# Mutating a minibinder against an iron-sulfur cluster assembly protein

A tyrosine flanked by glycine and threonine marks one strand of the binding site on this iron-sulfur cluster assembly protein from Cytophagia. Neighbouring strands, loops and a helix complete the surface. All structures and outcomes here reflect how a structure prediction model saw the interface, and none was measured in a laboratory.

Target sequence: MENPIQITDKAKLEIVTTLEANKIPDTYGLRVGLRGGGCSGTFLLGFDTASDADQVYKIDGIKVIIDKRHLMYVLGVLVDYEEGMNGSGYTVSSLEKK

Starting binder sequence: PPRRRRVTLFFFIYDPERRRLRPLGSVTLEVDEETARRLRAMSYEPFEYGGYEAWFFYVDQDAAAQ

Computed backbone of the complex, before any changes:
Amino acid sequence: MENPIQITDKAKLEIVTTLEANKIPDTYGLRVGLRGGGCSGTFLLGFDTASDADQVYKIDGIKVIIDKRHLMYVLGVLVDYEEGMNGSGYTVSSLEKK
Amino acid sequence: PPRRRRVTLFFFIYDPERRRLRPLGSVTLEVDEETARRLRAMSYEPFEYGGYEAWFFYVDQDAAAQ
């Protein structure tokens, strides 16, 4: 069964740690979507509950929520987490060949 | 009447130079129902912060009490 996105082990750990440390309710999952309405085309992340407007997936034990309107744009992205001298943060990039 | 809800706001920015979505932190507030609705409506709506595009989202900490 192919998932619409991929999440690296580093990102999974950070997501789970954040959910646990902040006591985020189980009704919330990781929202992967698009930032802005204009020409930006950039991704956003957050935690949210799902509605009828969303598709919900379970990816490596993580509930992932994607607005149906965004689904075609987020298919095939990779969610990673980077740590380093320039600070920490998530990366979301298109993974064209997976 | 207990119309206060405990919500946590999480803030992100997009760092275009490094192409990272950077969490900025969170704050937990007790707010009335109308304020909670406004915060939910503003969630994921981008705004400008110090030259970065930013957004927040809220988590209703009381939603999972049941």
């Amino acid at each position: 069964m192919e998932n619409p996105i991929q999440i690296t082990d580093k990102a999974k750990l950070e997501i789970v740690t954040t959910l646990e440390a902040n006591k985020i309710p189980d009704t919330y999952g990781l929202r992967v979507g698009l930032r802005g309405g204009g020409c930006s085309g950039t991704f956003l992340l957050g935690f949210d509950t799902a509605s009828d407007a969303d598709q919900v997936y379970k990816i490596d034990g993580i509930k992932v929520i994607i607005d149906k309107r965004h689904l075609m744009y987020v298919l095939g992205v990779l969610v990673d987490y980077e740590e380093g001298m320039n600070g920490s943060g998530y990366t979301v990039s298109s993974l064209e060949k997976k | 009447p207990p119309r206060r809800r405990r919500v946590t706001l999480f803030f992100f920015i997009y760092d275009p130079e490094r192409r990272r979505l950077r969490p900025l932190g969170s704050v937990t507030l007790e707010v009335d129902e109308e304020t909670a609705r406004r915060l939910r409506a503003m969630s994921y709506e981008p705004f400008e912060y110090g030259g970065y595009e930013a957004w927040f989202f809220y988590v209703d900490q009381d939603a999972a009490a049941q």

The 66-residue binder met the target mainly through its strands. In its second strand, L21 formed a backbone hydrogen bond with target Y90. Its fourth strand and the Y44 loop lay against target L44 to D48, and the end of that strand reached target I24 and Y28. Every mutation below was made in the binder, and each design was compared with the template, the best design up to that point.

## Y14->I, R22->Y and W55->F

Predicted binding was unchanged by Y14->I, R22->Y and W55->F together. Position 14, in the first strand, moved from target R35 to L44. Position 22, in the second, exchanged a hydrogen bond to the target N86 backbone for contact with S88 and G89. F55, in the fourth, still touched target L44 but lost R35 and the hydrogen bond to the L45 backbone, which phenylalanine's ring cannot make. Gains and losses may have cancelled, and the starting design remained the template.

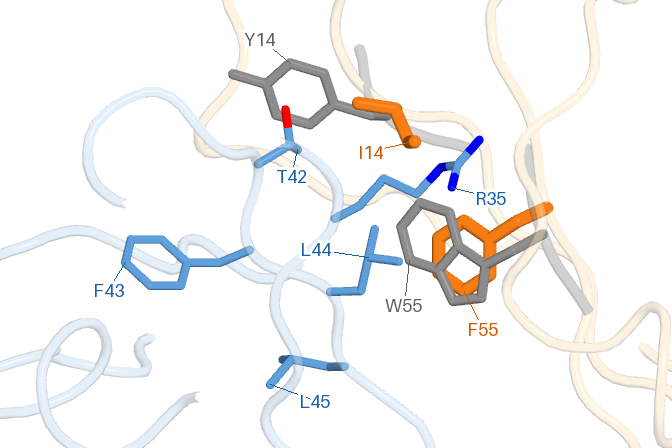
W55->F and Y14->I beside target R35 and T42 to L45, with old side chains in gray, new ones in orange and target residues in blue. In every panel, a dashed line is a polar contact in that particular model; the discussion ignores those that don't recur across predictions.

## F10->W and L21->F

The pair F10->W and L21->F brought a predicted loss. W10, in the first strand, added target T18 to its contacts with N22 and I24. F21 kept the backbone bond to target Y90 but touched F43 in place of L44. The ring may have fitted this hydrophobic patch less well than leucine, although W10 could also have been responsible. Neither mutation was kept.

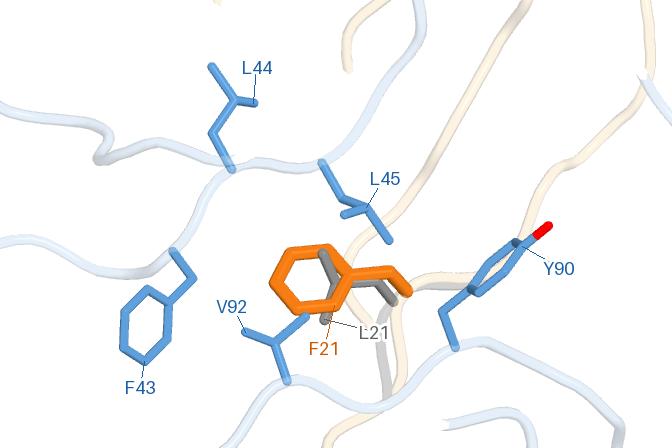
L21->F with target F43, L44, L45, Y90 and V92.

## R20->Q

R20->Q left the design about level by the score. In the second strand, arginine had formed a salt bridge with target E82 and a hydrogen bond to the G87 backbone. Glutamine gave these up, but hydrogen-bonded to E82 and stayed against G89. A positive charge therefore seemed dispensable here. The template stood.

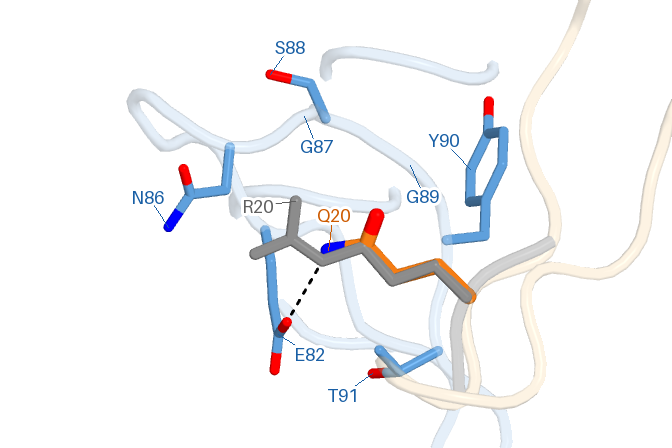
R20->Q with target E82 and N86 to T91.

## E53->A

With E53->A, the model saw no real difference. This fourth-strand residue lost its salt bridge with target R35, though alanine still touched that arginine. Exposed ion pairs often contribute little because water competes for both partners, which may explain the tolerance. E53 was retained.

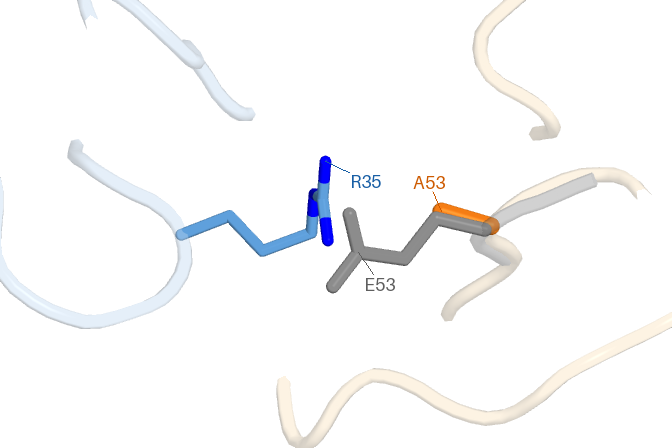
E53->A next to target R35.

## W55->Y

W55->Y produced a predicted gain. Tyrosine let go of target R35 but preserved both the contact with L44 and the hydrogen bond to the L45 backbone, while binder P23 came against target Y90. A smaller ring that still donated a hydrogen bond may have let the strands settle together. That reading also fitted the earlier F55, which lacked the donor and brought no gain, albeit alongside other mutations. This design became the template.

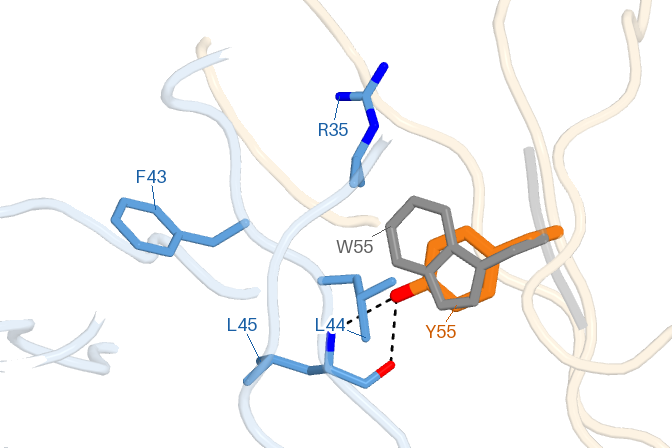
W55->Y with target R35, F43, L44 and L45.

## Y58->D and Q61->L

Combining Y58->D with Q61->L made the design more likely to bind, by the model. Position 58, in the fourth strand, only grazed target Y28 and F47 before and after. In the following loop, position 61 lost its hydrogen bond to the target N22 backbone, and leucine merely brushed N22, K23 and P25. These local contacts did not explain the gain. Elsewhere, R40 in the binder's helix formed a salt bridge with target D48, a possible contributor. Both mutations entered the template.

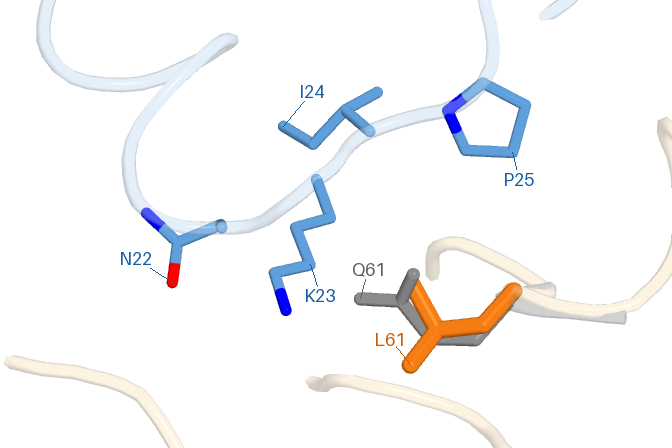
Q61->L beside target N22 to P25.

## R20->L, G50->E and L61->Q

R20->L, G50->E and L61->Q amounted to neither a predicted gain nor a loss. L20 rested against target E82 and G89, while binder R18 took over the salt bridge to E82 and the hydrogen bonds to the N86 and G87 backbone. This handover may have cushioned the removal of R20. Loop position 50 had no stable target contact with either residue, and Q61 restored the bond to the target N22 backbone. None was carried forward.

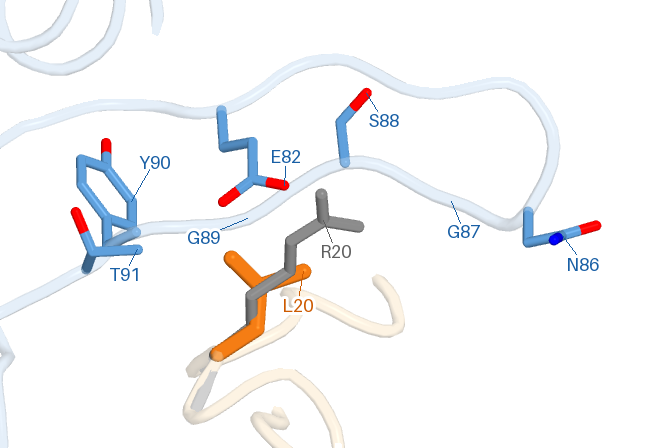
R20->L with target E82 and N86 to T91.

## F12->M, R19->E and P46->A

The score was essentially the same after F12->M, R19->E and P46->A. In the first strand, methionine loosened the contact that F12 had made with target Y90, and loop residue A46 similarly eased away from target R35. Position 19, in the second strand, hardly reached target Y90 and T91 with either charge. These positions appeared peripheral, and the template was left as it was.

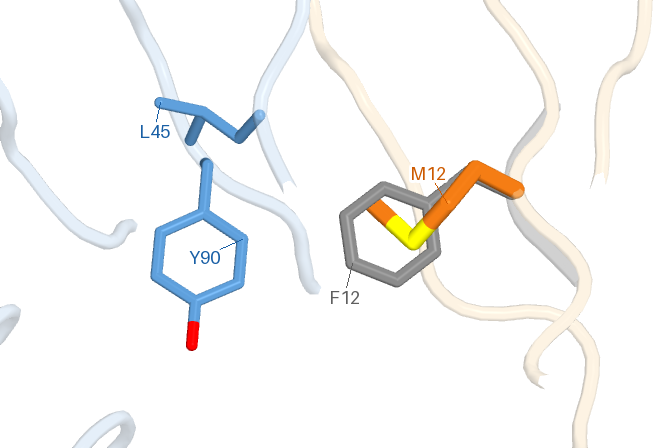
F12->M near target L45 and Y90.

## L21->V, R40->Y and V59->T

A large predicted loss followed L21->V, R40->Y and V59->T. The model could no longer place the binder reliably, so only the old contacts offered clues. Valine shortened the side chain that had reached target L44 and L45, and tyrosine removed the charge paired with target D48. Threonine put a hydroxyl where fourth-strand V59 had met target I24 and Y28. Any of these could have mattered, and all were discarded.

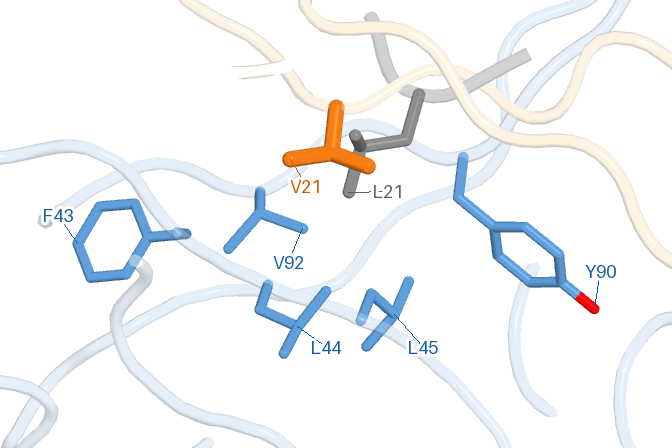
L21->V with target F43, L44, L45, Y90 and V92.

## F12->M and F57->L

F12->M with F57->L was far inferior by the score and yielded no dependable complex. F12 had touched target Y90, and F57, in the fourth strand, had covered target G46 and F47. Glycine leaves the backbone exposed, offering a flat surface suited to an aromatic ring. Since M12 had been tolerated in another combination, suspicion fell on L57 or on the pairing. Both were dropped.

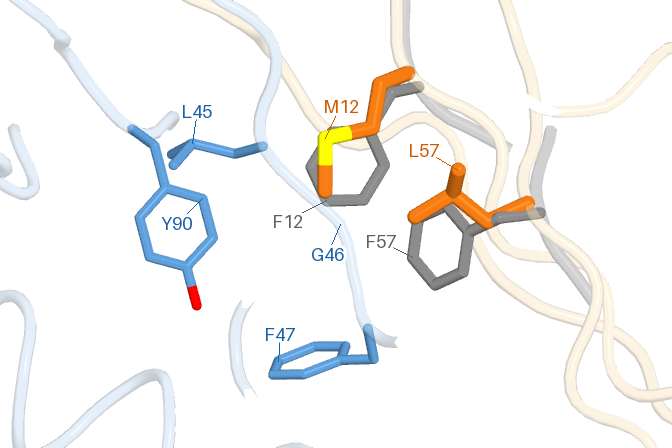
F57->L and F12->M with target L45, G46, F47 and Y90.

## R40->I and E53->Q

R40->I and E53->Q sharply reduced predicted binding, leaving the binder's placement uncertain. They removed the charges that had paired with target D48 and R35, respectively. Alanine had been tolerated at 53 in the starting design, so the loss of R40 was the likelier cause, though it was not isolated. The template was unaffected.

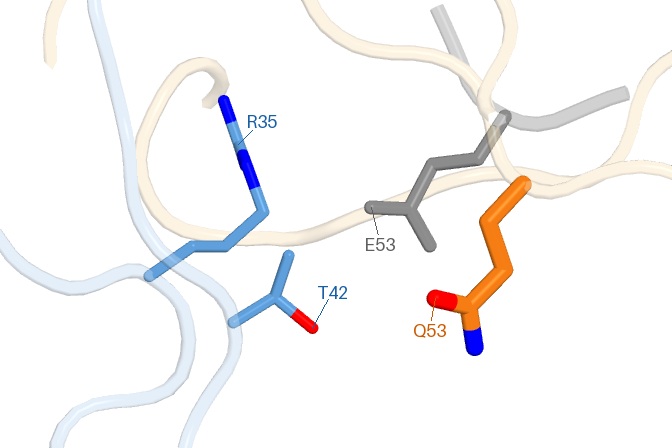
E53->Q near target R35 and T42.

## R19->K, R20->M and L61->Y

The design carrying R19->K, R20->M and L61->Y was superior by the score. K19 remained at the fringe of target Y90 and T91. M20 traded arginine's polar bonds for contact along target E82, S88, G89 and T91, a shallow stretch that a flexible, nonpolar chain could plausibly follow. Y61 both hydrogen-bonded to the target N22 backbone and leaned on P25, where leucine had made only glancing contact.

Binder R40 also gained hydrogen bonds to target Y28 and T49, and binder R22 bonded to the target N86 backbone. No single mutation could be credited, and all three passed into the new template.

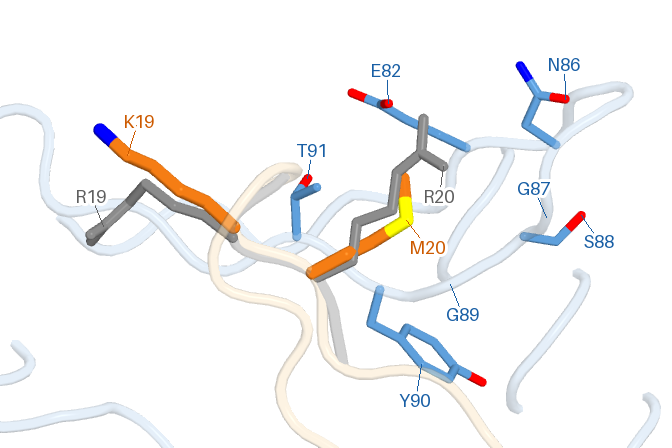
R20->M and R19->K with target E82 and N86 to T91.

## F57->L

On its own, F57->L made binding less likely, by the model. Leucine still touched target G46 and F47, but binder R40 lost its hydrogen bond to target Y28. A branched side chain probably covered the flat surface less well than a ring. The loss was milder than when L57 accompanied M12 on the earlier template. F57 stayed.

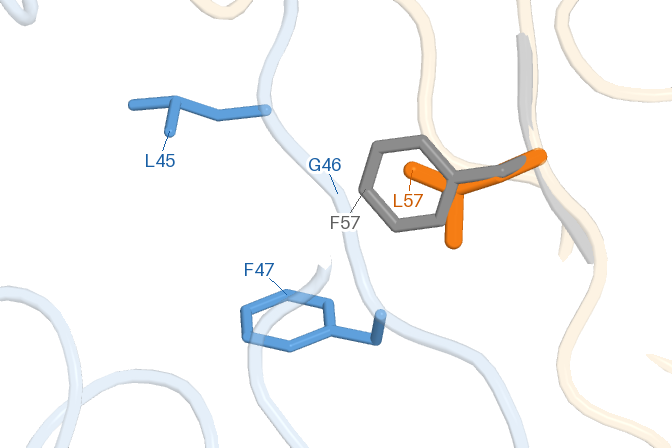
F57->L against target L45, G46 and F47.

## R22->E and R40->A

Predicted binding fell steeply with R22->E and R40->A, and no trustworthy binding pose emerged. R22 had donated a hydrogen bond to the target N86 backbone, and glutamate reversed its charge. Alanine could not replace the bonds from R40 to target Y28, D48 and T49. This was the third severe loss involving R40, each time in company with other mutations. The design was set aside.

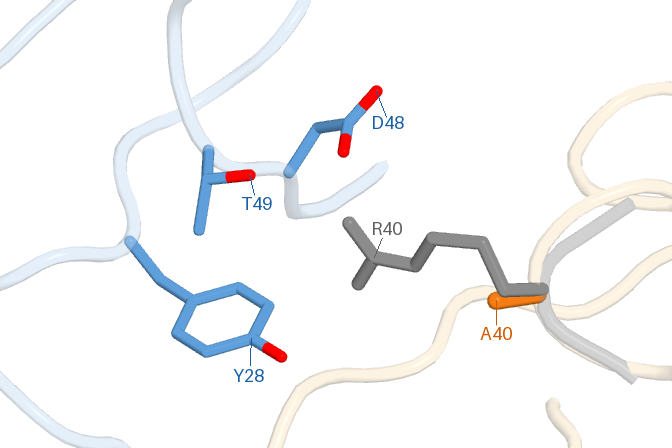
R40->A, laid onto the earlier design's pose, with target Y28, D48 and T49.

## R18->D, L21->W and R22->S

Together, R18->D, L21->W and R22->S gave a predicted loss. Loop residue 18 shifted from target N86 to G84 and the M85 backbone, and S22 bonded to the backbone of target S88 instead of N86. W21 kept the backbone pairing with target Y90 and the contact with L44, but lost L45 while hydrogen-bonding to the F43 backbone. As with F21, a bulky ring may have suited the patch poorly, though losing both arginines could also have counted. None was adopted.

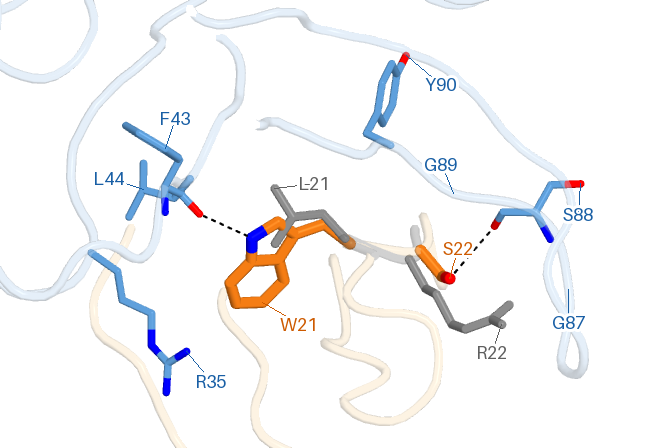
L21->W and R22->S with target R35, F43, L44 and G87 to Y90.

## Y44->E

Y44->E proved inferior by the score. The binder's loop tyrosine had spanned target R31, L44, G46 and D48 and hydrogen-bonded to the F47 backbone. Glutamate gained a salt bridge with target R31, but lost the G46 contact and the backbone bond and brought negative charge close to D48. Binder R40 also lost its bonds to target Y28 and T49. The new ion pair apparently could not offset these costs, so Y44 was kept.

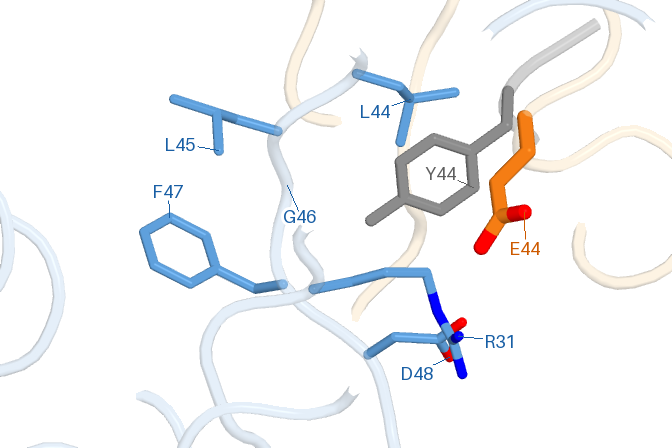
Y44->E with target R31 and L44 to D48.

## R18->Q

R18->Q made no appreciable difference to predicted binding. Glutamine only skimmed target N86, where arginine had made close contact and a backbone hydrogen bond. Binder R40 again lost its bond to target Y28, this time without a penalty, suggesting that neither interaction was essential. The template was retained.

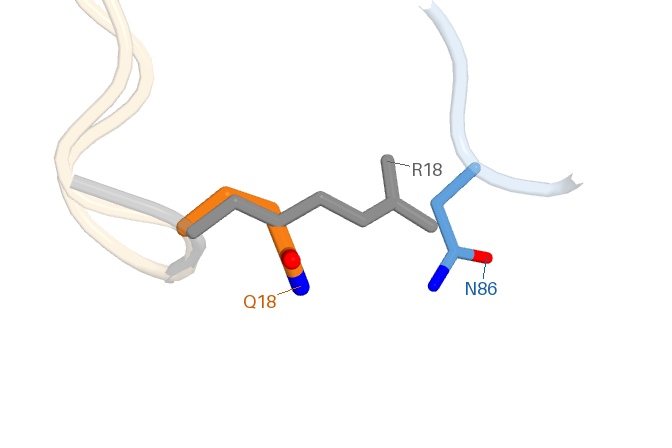
R18->Q beside target N86.

## The best design and what the target favors

The best design carried R19->K, R20->M, W55->Y, Y58->D and Q61->Y. It was far superior to the start by the score, and its interface was predicted with confidence.

Final binder sequence: PPRRRRVTLFFFIYDPERKMLRPLGSVTLEVDEETARRLRAMSYEPFEYGGYEAYFFDVDYDAAAQ

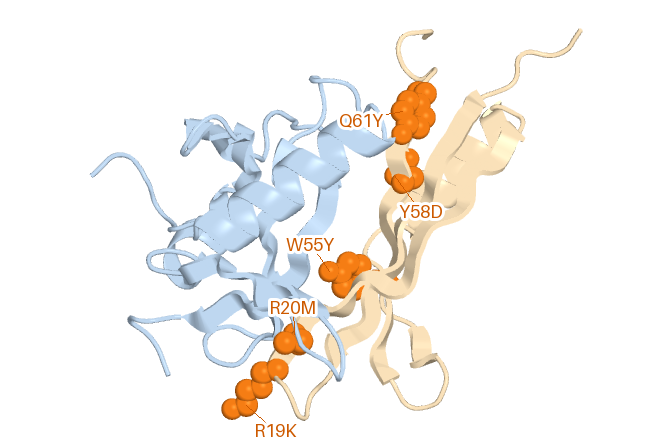
The whole final complex, with the target in pale blue, the binder in pale orange and side chains that differ from the start as orange spheres.

The predictions favored aromatic cover over target L44 to D48, with the clearest evidence coming from single mutations. Binder position 55 did best with tyrosine, touching target L44 and bonding to the L45 backbone. Position 57 preferred phenylalanine to leucine over target G46 and F47, and position 44 preferred tyrosine to glutamate beside target D48.

Combined mutations pointed, less directly, to keeping arginine at binder position 40 opposite target D48, and leucine at 21, where the backbone paired with target Y90. Methionine at 20 along target S88 to T91 and tyrosine at 61 against target P25 were favored as part of a group. The charges at binder positions 18, 20 and 53 were individually dispensable.

On these predictions, a binder should avoid an acid at 44, the loss of the ring at 57 and, more tentatively, replacing R40 or putting a larger or smaller side chain in place of L21.